# Side-chain swaps in a nanobody against a Bacillus cereus EndoU protein

The surface this nanobody covers, on an EndoU domain-containing protein from Bacillus cereus, consists of neighbouring strands, two loops and one side of a helix. It mixes hydrophobic patches with acidic side chains. All structures and binding outcomes here are computed predictions, and none comes from an assay.

Target sequence: MRRNRLIGFELEIKVLQVCEVNPENGVYRAKVKVGDQVKGAPSTFFPNDWSRTEVLKAIEEAYGNARFQAGSSNAYIGVTSNGMKIRMFLTPNRKIILAFPIYKR

Starting nanobody: EVQLVESGGGLVQAGGSLGLSCSASGLTISTYSFGWYRQAPGKQREFVARITRDGDIMYADTVKGRFTISRDNAKNTVYLQMNSLKPEDTAVYYCSSSKPFSPYYWGQGTLVTVSS

The predicted pose of the binder on its target:
């Protein structure tokens, strides 16, 4: 799901250009518009055929083996059983704030 | 045993059209997502189009508006209709199938040559 949540309404993410799709796992990079604003850099997305439940399962798998990314304040990288790398940002209490896949060929 | 077999490639003049087919055996396509990729000599394999099992469709910007991906579950076949072909569309075209958390399957490819 690429929809964003804002207080009082939903702001829709629109894919403008699909830049790359990893042929082994479906992770993709795309230029996007959020509302009326074009983002300056491509965003990375879980495969477009994954349900919300499948995304959460992958994040949970990666969280179970996540290791701190040296040089960051709160970034961790974990790996799913089928090799997808997921970057997660955690609170000090190890709650996930944000997670997204790492695009790599 | 899963097999994906592409067909429909050939030589076509610029501005022309070709229809590609990907016939699947050993799986029921209604539960899989499918994609088309292409590889020109000396280049990386690049994304062309994808249709999910739920019918959502994604195209590379370079083919949007000219190519159409579709599926026929009764024939267990996925299609790529290519219109307004350009010489830069020349490549070997590969069909792929995917399912979350499962290995991807690939066909052997079909050659499309677009002459100026």
């Amino acid at each position: 799901m690429r929809r964003n949540r804002l207080i009082g309404f939903e702001l829709e993410i629109k894919v403008l250009q699909v830049c790359e799709v990893n042929p082994e796992n479906g992770v993709y990079r795309a230029k996007v518009k959020v509302g009326d604003q074009v983002k300056g850099a491509p965003s990375t997305f879980f495969p477009n055929d994954w349900s919300r439940t499948e995304v959460l399962k992958a994040i949970e798998e990666a969280y179970g083996n996540a290791r701190f990314q040296a040089g960051s304040s709160n970034a961790y990288i974990g790996v799913t059983s089928n090799g997808m790398k997921i970057r997660m940002f955690l609170t000090p209490n190890r709650k996930i704030i944000l997670a997204f896949p790492i695009y790599k060929r | 045993e899963v097999q994906l077999v592409e067909s429909g490639g050939g030589l076509v003049q610029a501005g022309g059209s070709l229809g590609l087919s990907c016939s699947a055996s050993g799986l029921t396509i209604s539960t899989y997502s499918f994609g088309w990729y292409r590889q020109a000599p000396g280049k990386q394999r690049e994304f062309v189009a994808r249709i999910t099992r739920d019918g959502d469709i994604m195209y590379a910007d370079t083919v949007k508006g000219r190519f159409t991906i579709s599926r026929d579950n009764a024939k267990n076949t996925v299609y790529l209709q290519m219109n307004s072909l350009k010489p830069e569309d020349t490549a070997v075209y590969y069909c792929s199938s995917s399912k979350p958390f499962s290995p991807y399957y690939w066909g052997q490819g079909t050659l499309v040559t677009v002459s100026s």

Numbering runs sequentially along each chain rather than following an antibody scheme. At the start, the binder's framework lies against the target's Val18, Val21 and Pro23. CDR1 and CDR2 gather around the target's Asn48 and Asp49, while CDR3 reaches Trp50, the helix bearing Glu54, and the stretch from Pro23 to Gly26. Each trial makes one swap in the working design, the best so far, and is compared with it.

## Tyrosine 104 to arginine

Swapping tyrosine 104 to arginine in this binder yields a much looser predicted complex. In CDR3, Tyr104 rests against the target's Pro23, Glu24 and Asn25 and hydrogen-bonds to the Gly26 backbone. Arginine might seem a natural partner for Glu24, but the variant cannot be placed reliably, suggesting that complementary charge is not enough here.

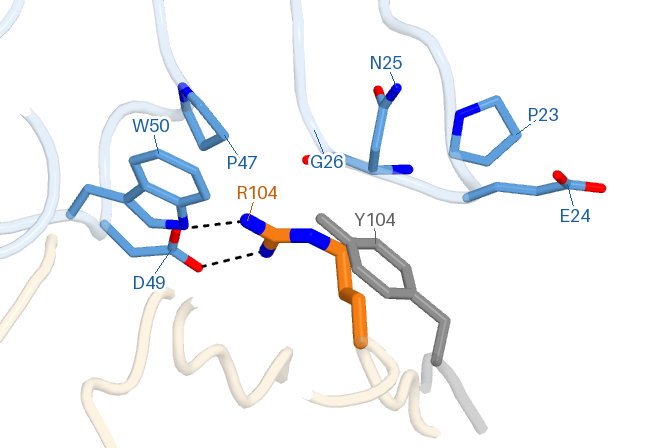
Tyrosine 104 to arginine near the target's Pro23 to Gly26, with the old side chain gray, the new one orange and target residues blue. Dashes in these pictures mark polar contacts in a single prediction; the discussion ignores those that don't recur across predictions.

## Tyrosine 104 to serine

Following the swap of tyrosine 104 to serine, the binder is expected to bind more tightly. Serine keeps only the contact with Glu24, and the binder's Phe101 leaves the target's Ala58, but framework Tyr37 gains a hydrogen bond to the target's Val21 backbone. A smaller side chain may let the framework settle better. Ser104 joins the working design.

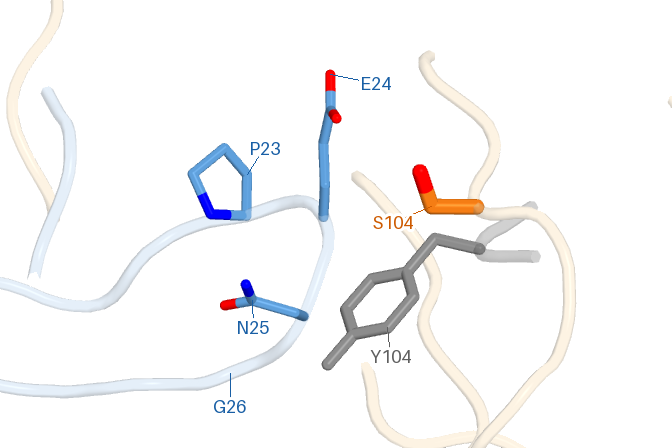
Tyrosine 104 to serine beside the target's Pro23, Glu24, Asn25 and Gly26.

## Serine 98 to glycine

According to the structural model, serine 98 to glycine sharply decreases binding. This CDR3 serine only grazes the target's Pro23, Glu24 and Asp49, yet without it no dependable binding arrangement emerges. Such light contacts hardly explain the loss; glycine's flexibility may unsettle the loop.

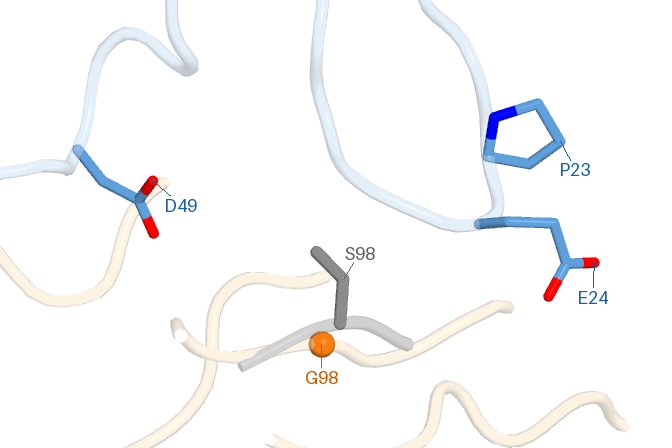
Serine 98 to glycine near the target's Pro23, Glu24 and Asp49.

## Phenylalanine 101 to methionine

Relative to the working design, phenylalanine 101 to methionine is predicted to disfavor complex formation. The CDR3 ring lies against the target's Trp50 and Glu54, whereas methionine retains only Trp50. A broad, rigid ring probably covers this patch better than a flexible chain, and a new hydrogen bond from the binder's Asp61 to the target's Gln17 does not compensate.

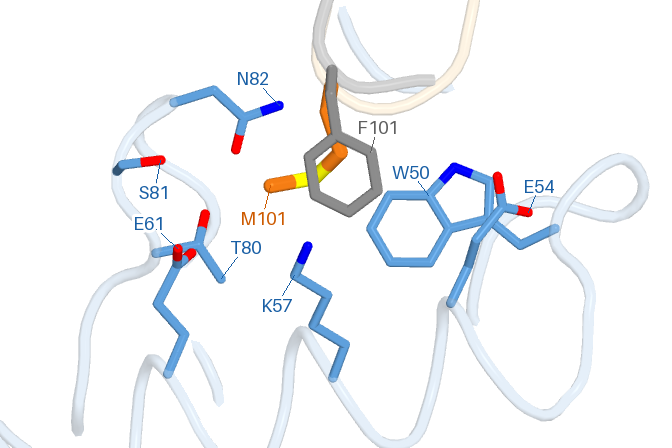
Phenylalanine 101 to methionine near the target's Trp50, Glu54 and Lys57.

## Threonine 52 to isoleucine

Threonine 52 to isoleucine, applied to this binder, yields predicted binding about equal to the working design's. Both side chains branch close to the backbone and sit against the target's Asn48 and Asp49, so the hydroxyl at this CDR2 position seems dispensable. Elsewhere, the binder's Trp106 gains a hydrogen bond to Glu24 while its Arg53 loses a salt bridge with Glu54. Threonine stays.

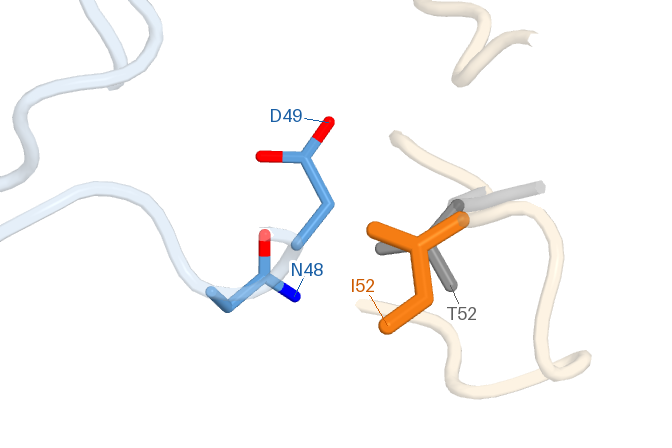
Threonine 52 to isoleucine beside the target's Asn48 and Asp49.

## Serine 98 to tyrosine

With serine 98 changed to tyrosine, the binder is expected to bind far less tightly, and its position on the target becomes uncertain. A large ring may not fit where serine just brushes Pro23, Glu24 and Asp49. Together with glycine, this suggests a site that needs a side chain, but a small one.

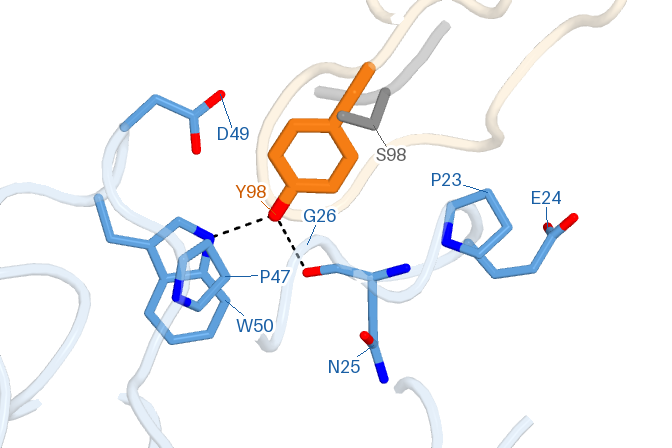
Serine 98 to tyrosine near the target's Pro23, Glu24, Asp49 and Trp50.

## Arginine 50 to phenylalanine

In the structural model, arginine 50 to phenylalanine greatly weakens binding. From CDR2, Arg50 hydrogen-bonds to the target's Asn48 and forms a salt bridge with Asp49. Phenylalanine can do neither, and the variant finds no convincing placement, plausibly because a nonpolar ring leaves these polar groups poorly partnered.

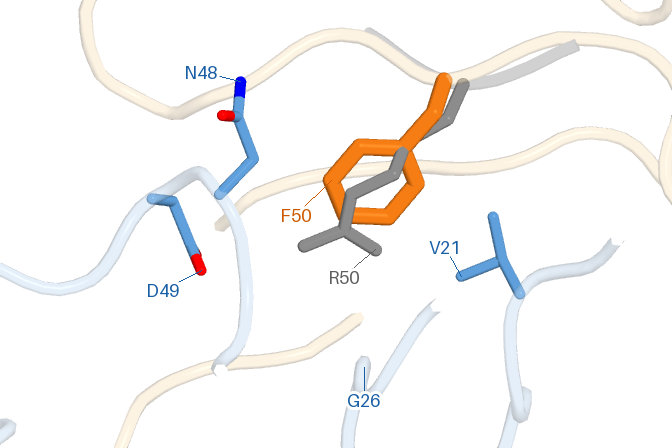
Arginine 50 to phenylalanine near the target's Val21, Asn48 and Asp49.

## Serine 33 to glycine

Compared with the working design, serine 33 to glycine is predicted to strongly disfavor the complex. Ser33, in CDR1, hydrogen-bonds to the target's Asp49. Glycine removes the hydroxyl and leaves no trustworthy model of the complex, hinting that the aspartate needs this neutral donor as well as a charged partner.

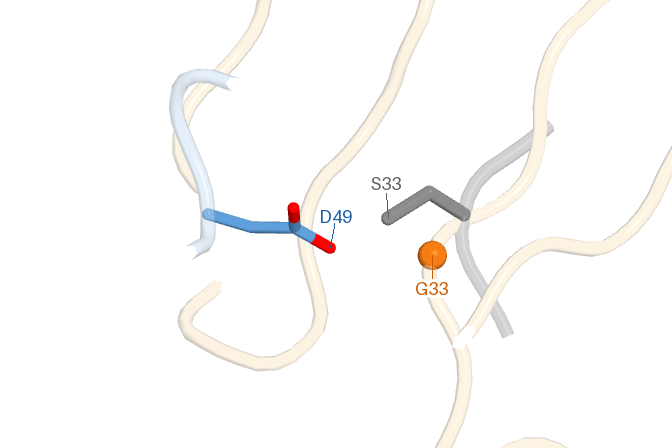
Serine 33 to glycine beside the target's Asp49.

## Arginine 53 to lysine

Swapping arginine 53 to lysine yields a tighter predicted binder. This CDR2 residue keeps its hydrogen bond to the target's Asp49 backbone but gives up the salt bridge with Glu54. The contacts do not explain the gain, though they suggest that the bridge is dispensable. Lys53 is carried forward.

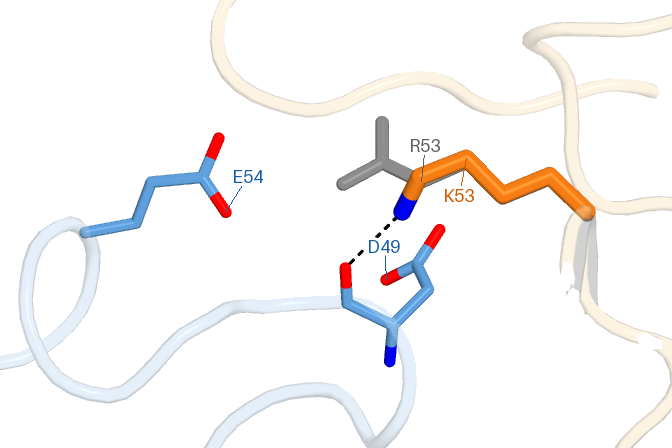
Arginine 53 to lysine near the target's Asp49 and Glu54.

## Serine 102 to glycine

After serine 102 becomes glycine, the binder is expected to hold the target more tightly. Neither residue touches the target consistently, so any benefit is presumably indirect. Glycine permits unusual backbone angles and may ease the CDR3 turn next to Pro100 and Phe101. Gly102 enters the working design.

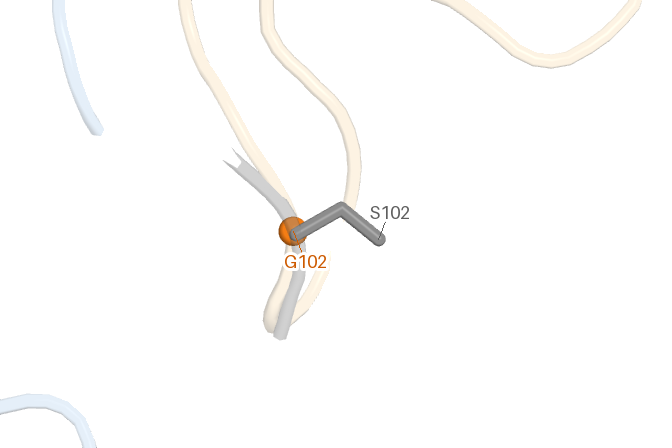
Serine 102 to glycine, with no target residue close enough to be drawn.

## Methionine 58 to tyrosine

The model predicts that methionine 58 to tyrosine greatly decreases binding. In CDR2, Met58 nestles against the target's Val18, Tyr28 and Asn48. The tyrosine variant has no reliable placement; a stiff, bulky ring probably cannot follow contours that methionine bends to fit.

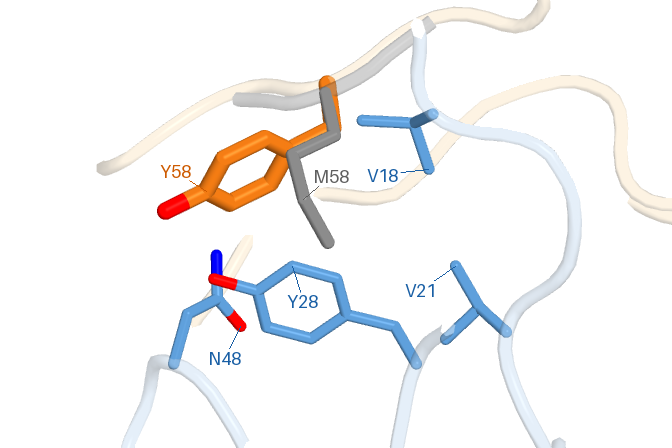
Methionine 58 to tyrosine, laid onto the earlier design's pose, near the target's Val18, Tyr28 and Asn48.

## Threonine 52 to arginine

Relative to the working design, threonine 52 to arginine seems, by prediction, to heavily disfavor complex formation. Threonine fits against the target's Asn48 and Asp49, but with arginine the binding arrangement is unresolved. The long side chain may crowd a loop already engaged by the binder's Arg50 and Ser33.

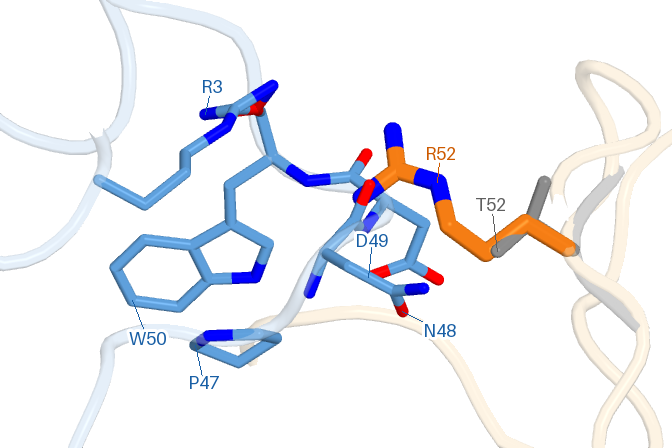
Threonine 52 to arginine, laid onto the earlier design's pose, near the target's Arg3, Asn48 and Asp49.

## Serine 33 to glutamate

Serine 33 to glutamate, applied to this binder, yields far looser computed binding. The swap replaces a small hydrogen-bond donor to the target's Asp49 with a longer, negatively charged group, and no credible complex results. Like glycine, glutamate lacks the hydroxyl, and it probably adds repulsion and crowding.

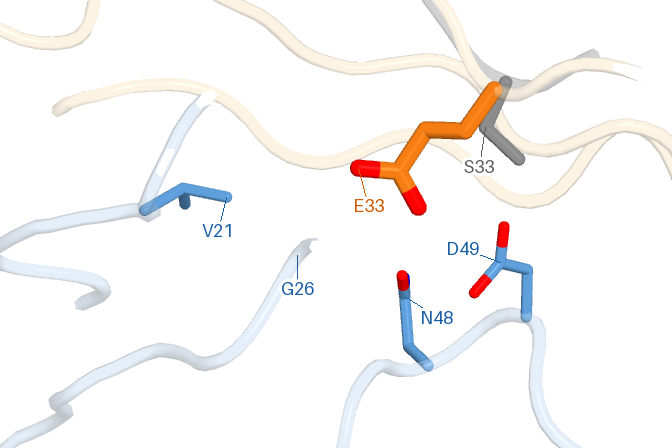
Serine 33 to glutamate, laid onto the earlier design's pose, near the target's Asn48 and Asp49.

## Arginine 50 to lysine

Following arginine 50 to lysine, the binder is predicted to bind less tightly. Lysine preserves both the hydrogen bond to Asn48 and the salt bridge with Asp49, but the binder's Pro100 loses contact with Asp49 and its Ser104 with Glu24. Positive charge appears to keep the site engaged, unlike phenylalanine, while arginine's broader tip may seat the binder better.

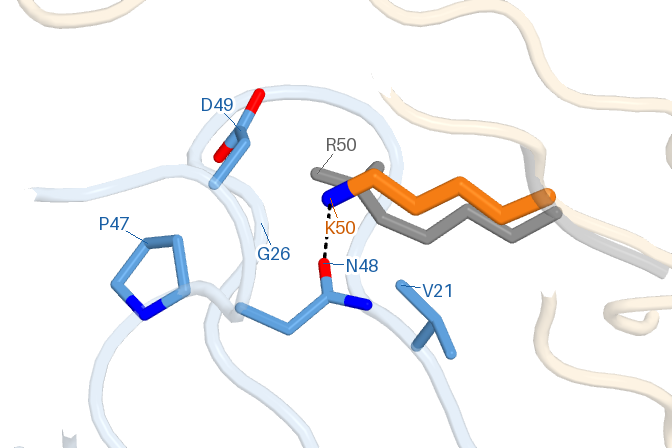
Arginine 50 to lysine near the target's Val21, Asn48 and Asp49.

## Serine 104 to tyrosine

According to the model, returning serine 104 to tyrosine decreases binding. The ring again covers the target's Pro23, Glu24 and Asn25, with hydrogen bonds to the Asn25 and Gly26 backbone, and the binder's Arg45 regains a backbone hydrogen bond to the target's Arg105. These added contacts do not explain the result, but the preference for serine holds with Lys53 and Gly102 present.

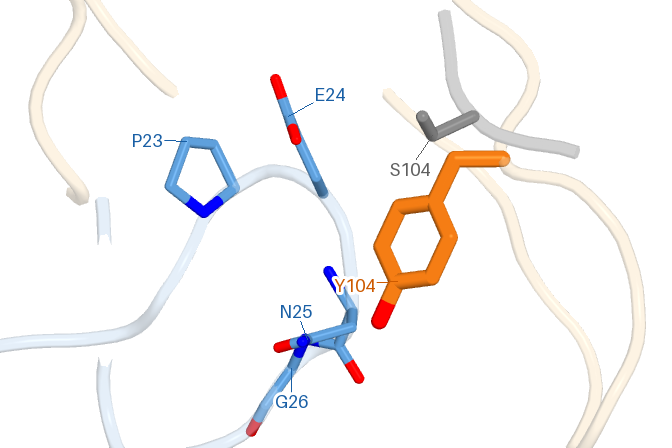
Serine 104 to tyrosine beside the target's Pro23, Glu24, Asn25 and Gly26.

## Threonine 52 to glutamine

Against the working design, threonine 52 to glutamine is predicted to strongly disfavor the complex. Glutamine still touches the target's Asn48 and Asp49, but its neighbours suffer. The binder's Arg50 loses its hydrogen bond and salt bridge to those residues and meets Val21 instead, while Met58 loses Asn48. A new contact between Lys53 and Asp49 does not make up for this. Taken with isoleucine and arginine, the result suggests that longer side chains here disrupt the surrounding network.

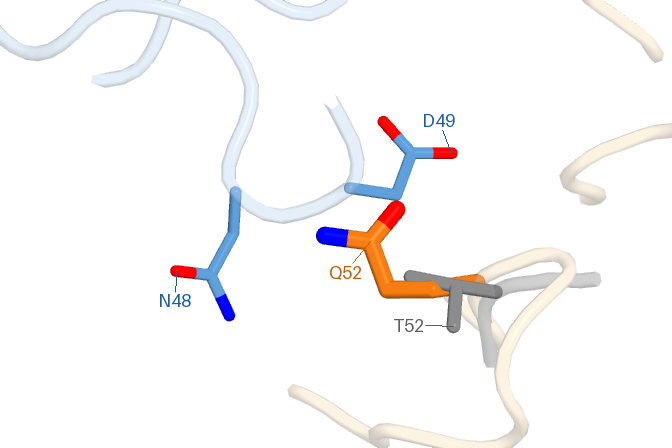
Threonine 52 to glutamine beside the target's Asn48 and Asp49.

## Proline 100 to glutamine

Swapping proline 100 to glutamine yields a much looser predicted binder. Pro100 sits against the target's Asp49, Trp50 and Glu54, and the variant cannot be positioned with confidence. Proline probably supplies both a compact nonpolar surface and a backbone restraint for CDR3, which glutamine lacks.

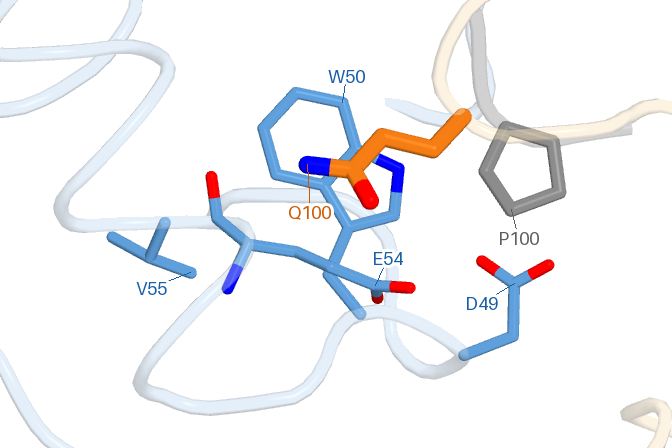
Proline 100 to glutamine near the target's Asp49, Trp50, Glu54 and Val55.

## What this target wants from a binder

The best design carries tyrosine 104 to serine, arginine 53 to lysine and serine 102 to glycine. Its predicted binding is far better than the starting nanobody's, although the modelled interface is only moderately certain.

Final nanobody: EVQLVESGGGLVQAGGSLGLSCSASGLTISTYSFGWYRQAPGKQREFVARITKDGDIMYADTVKGRFTISRDNAKNTVYLQMNSLKPEDTAVYYCSSSKPFGPSYWGQGTLVTVSS

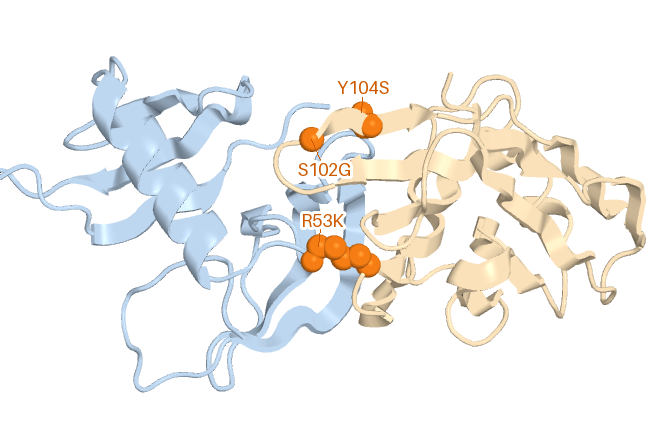
The final complex, with the target pale blue, the binder pale orange and side chains that differ from the start as orange spheres.

The predictions favor a closely fitted polar network around the target's Asn48 and Asp49. On the binder, that means a small hydroxyl at 33, arginine at 50, compact threonine or isoleucine at 52, and lysine over arginine at 53.

Around this centre, they favor flexible Met58 against the target's Val18 and Tyr28, and rigid Pro100 and aromatic Phe101 against Trp50 and Glu54. The rest of CDR3 does best with serine at 98 and 104 and glycine at 102. Framework Tyr37, Phe47 and Trp106 cover the target's Val18, Val21 and Pro23, though their importance is untested.

The predictions argue against glycine at 33 or 98, an acid facing Asp49, aromatic rings at 50, 58 or 98, and long side chains at 52. Adding arginine at 52 or 104 is also disfavored, despite the nearby acids. On this surface, fit appears to matter more than extra charge or extra contacts.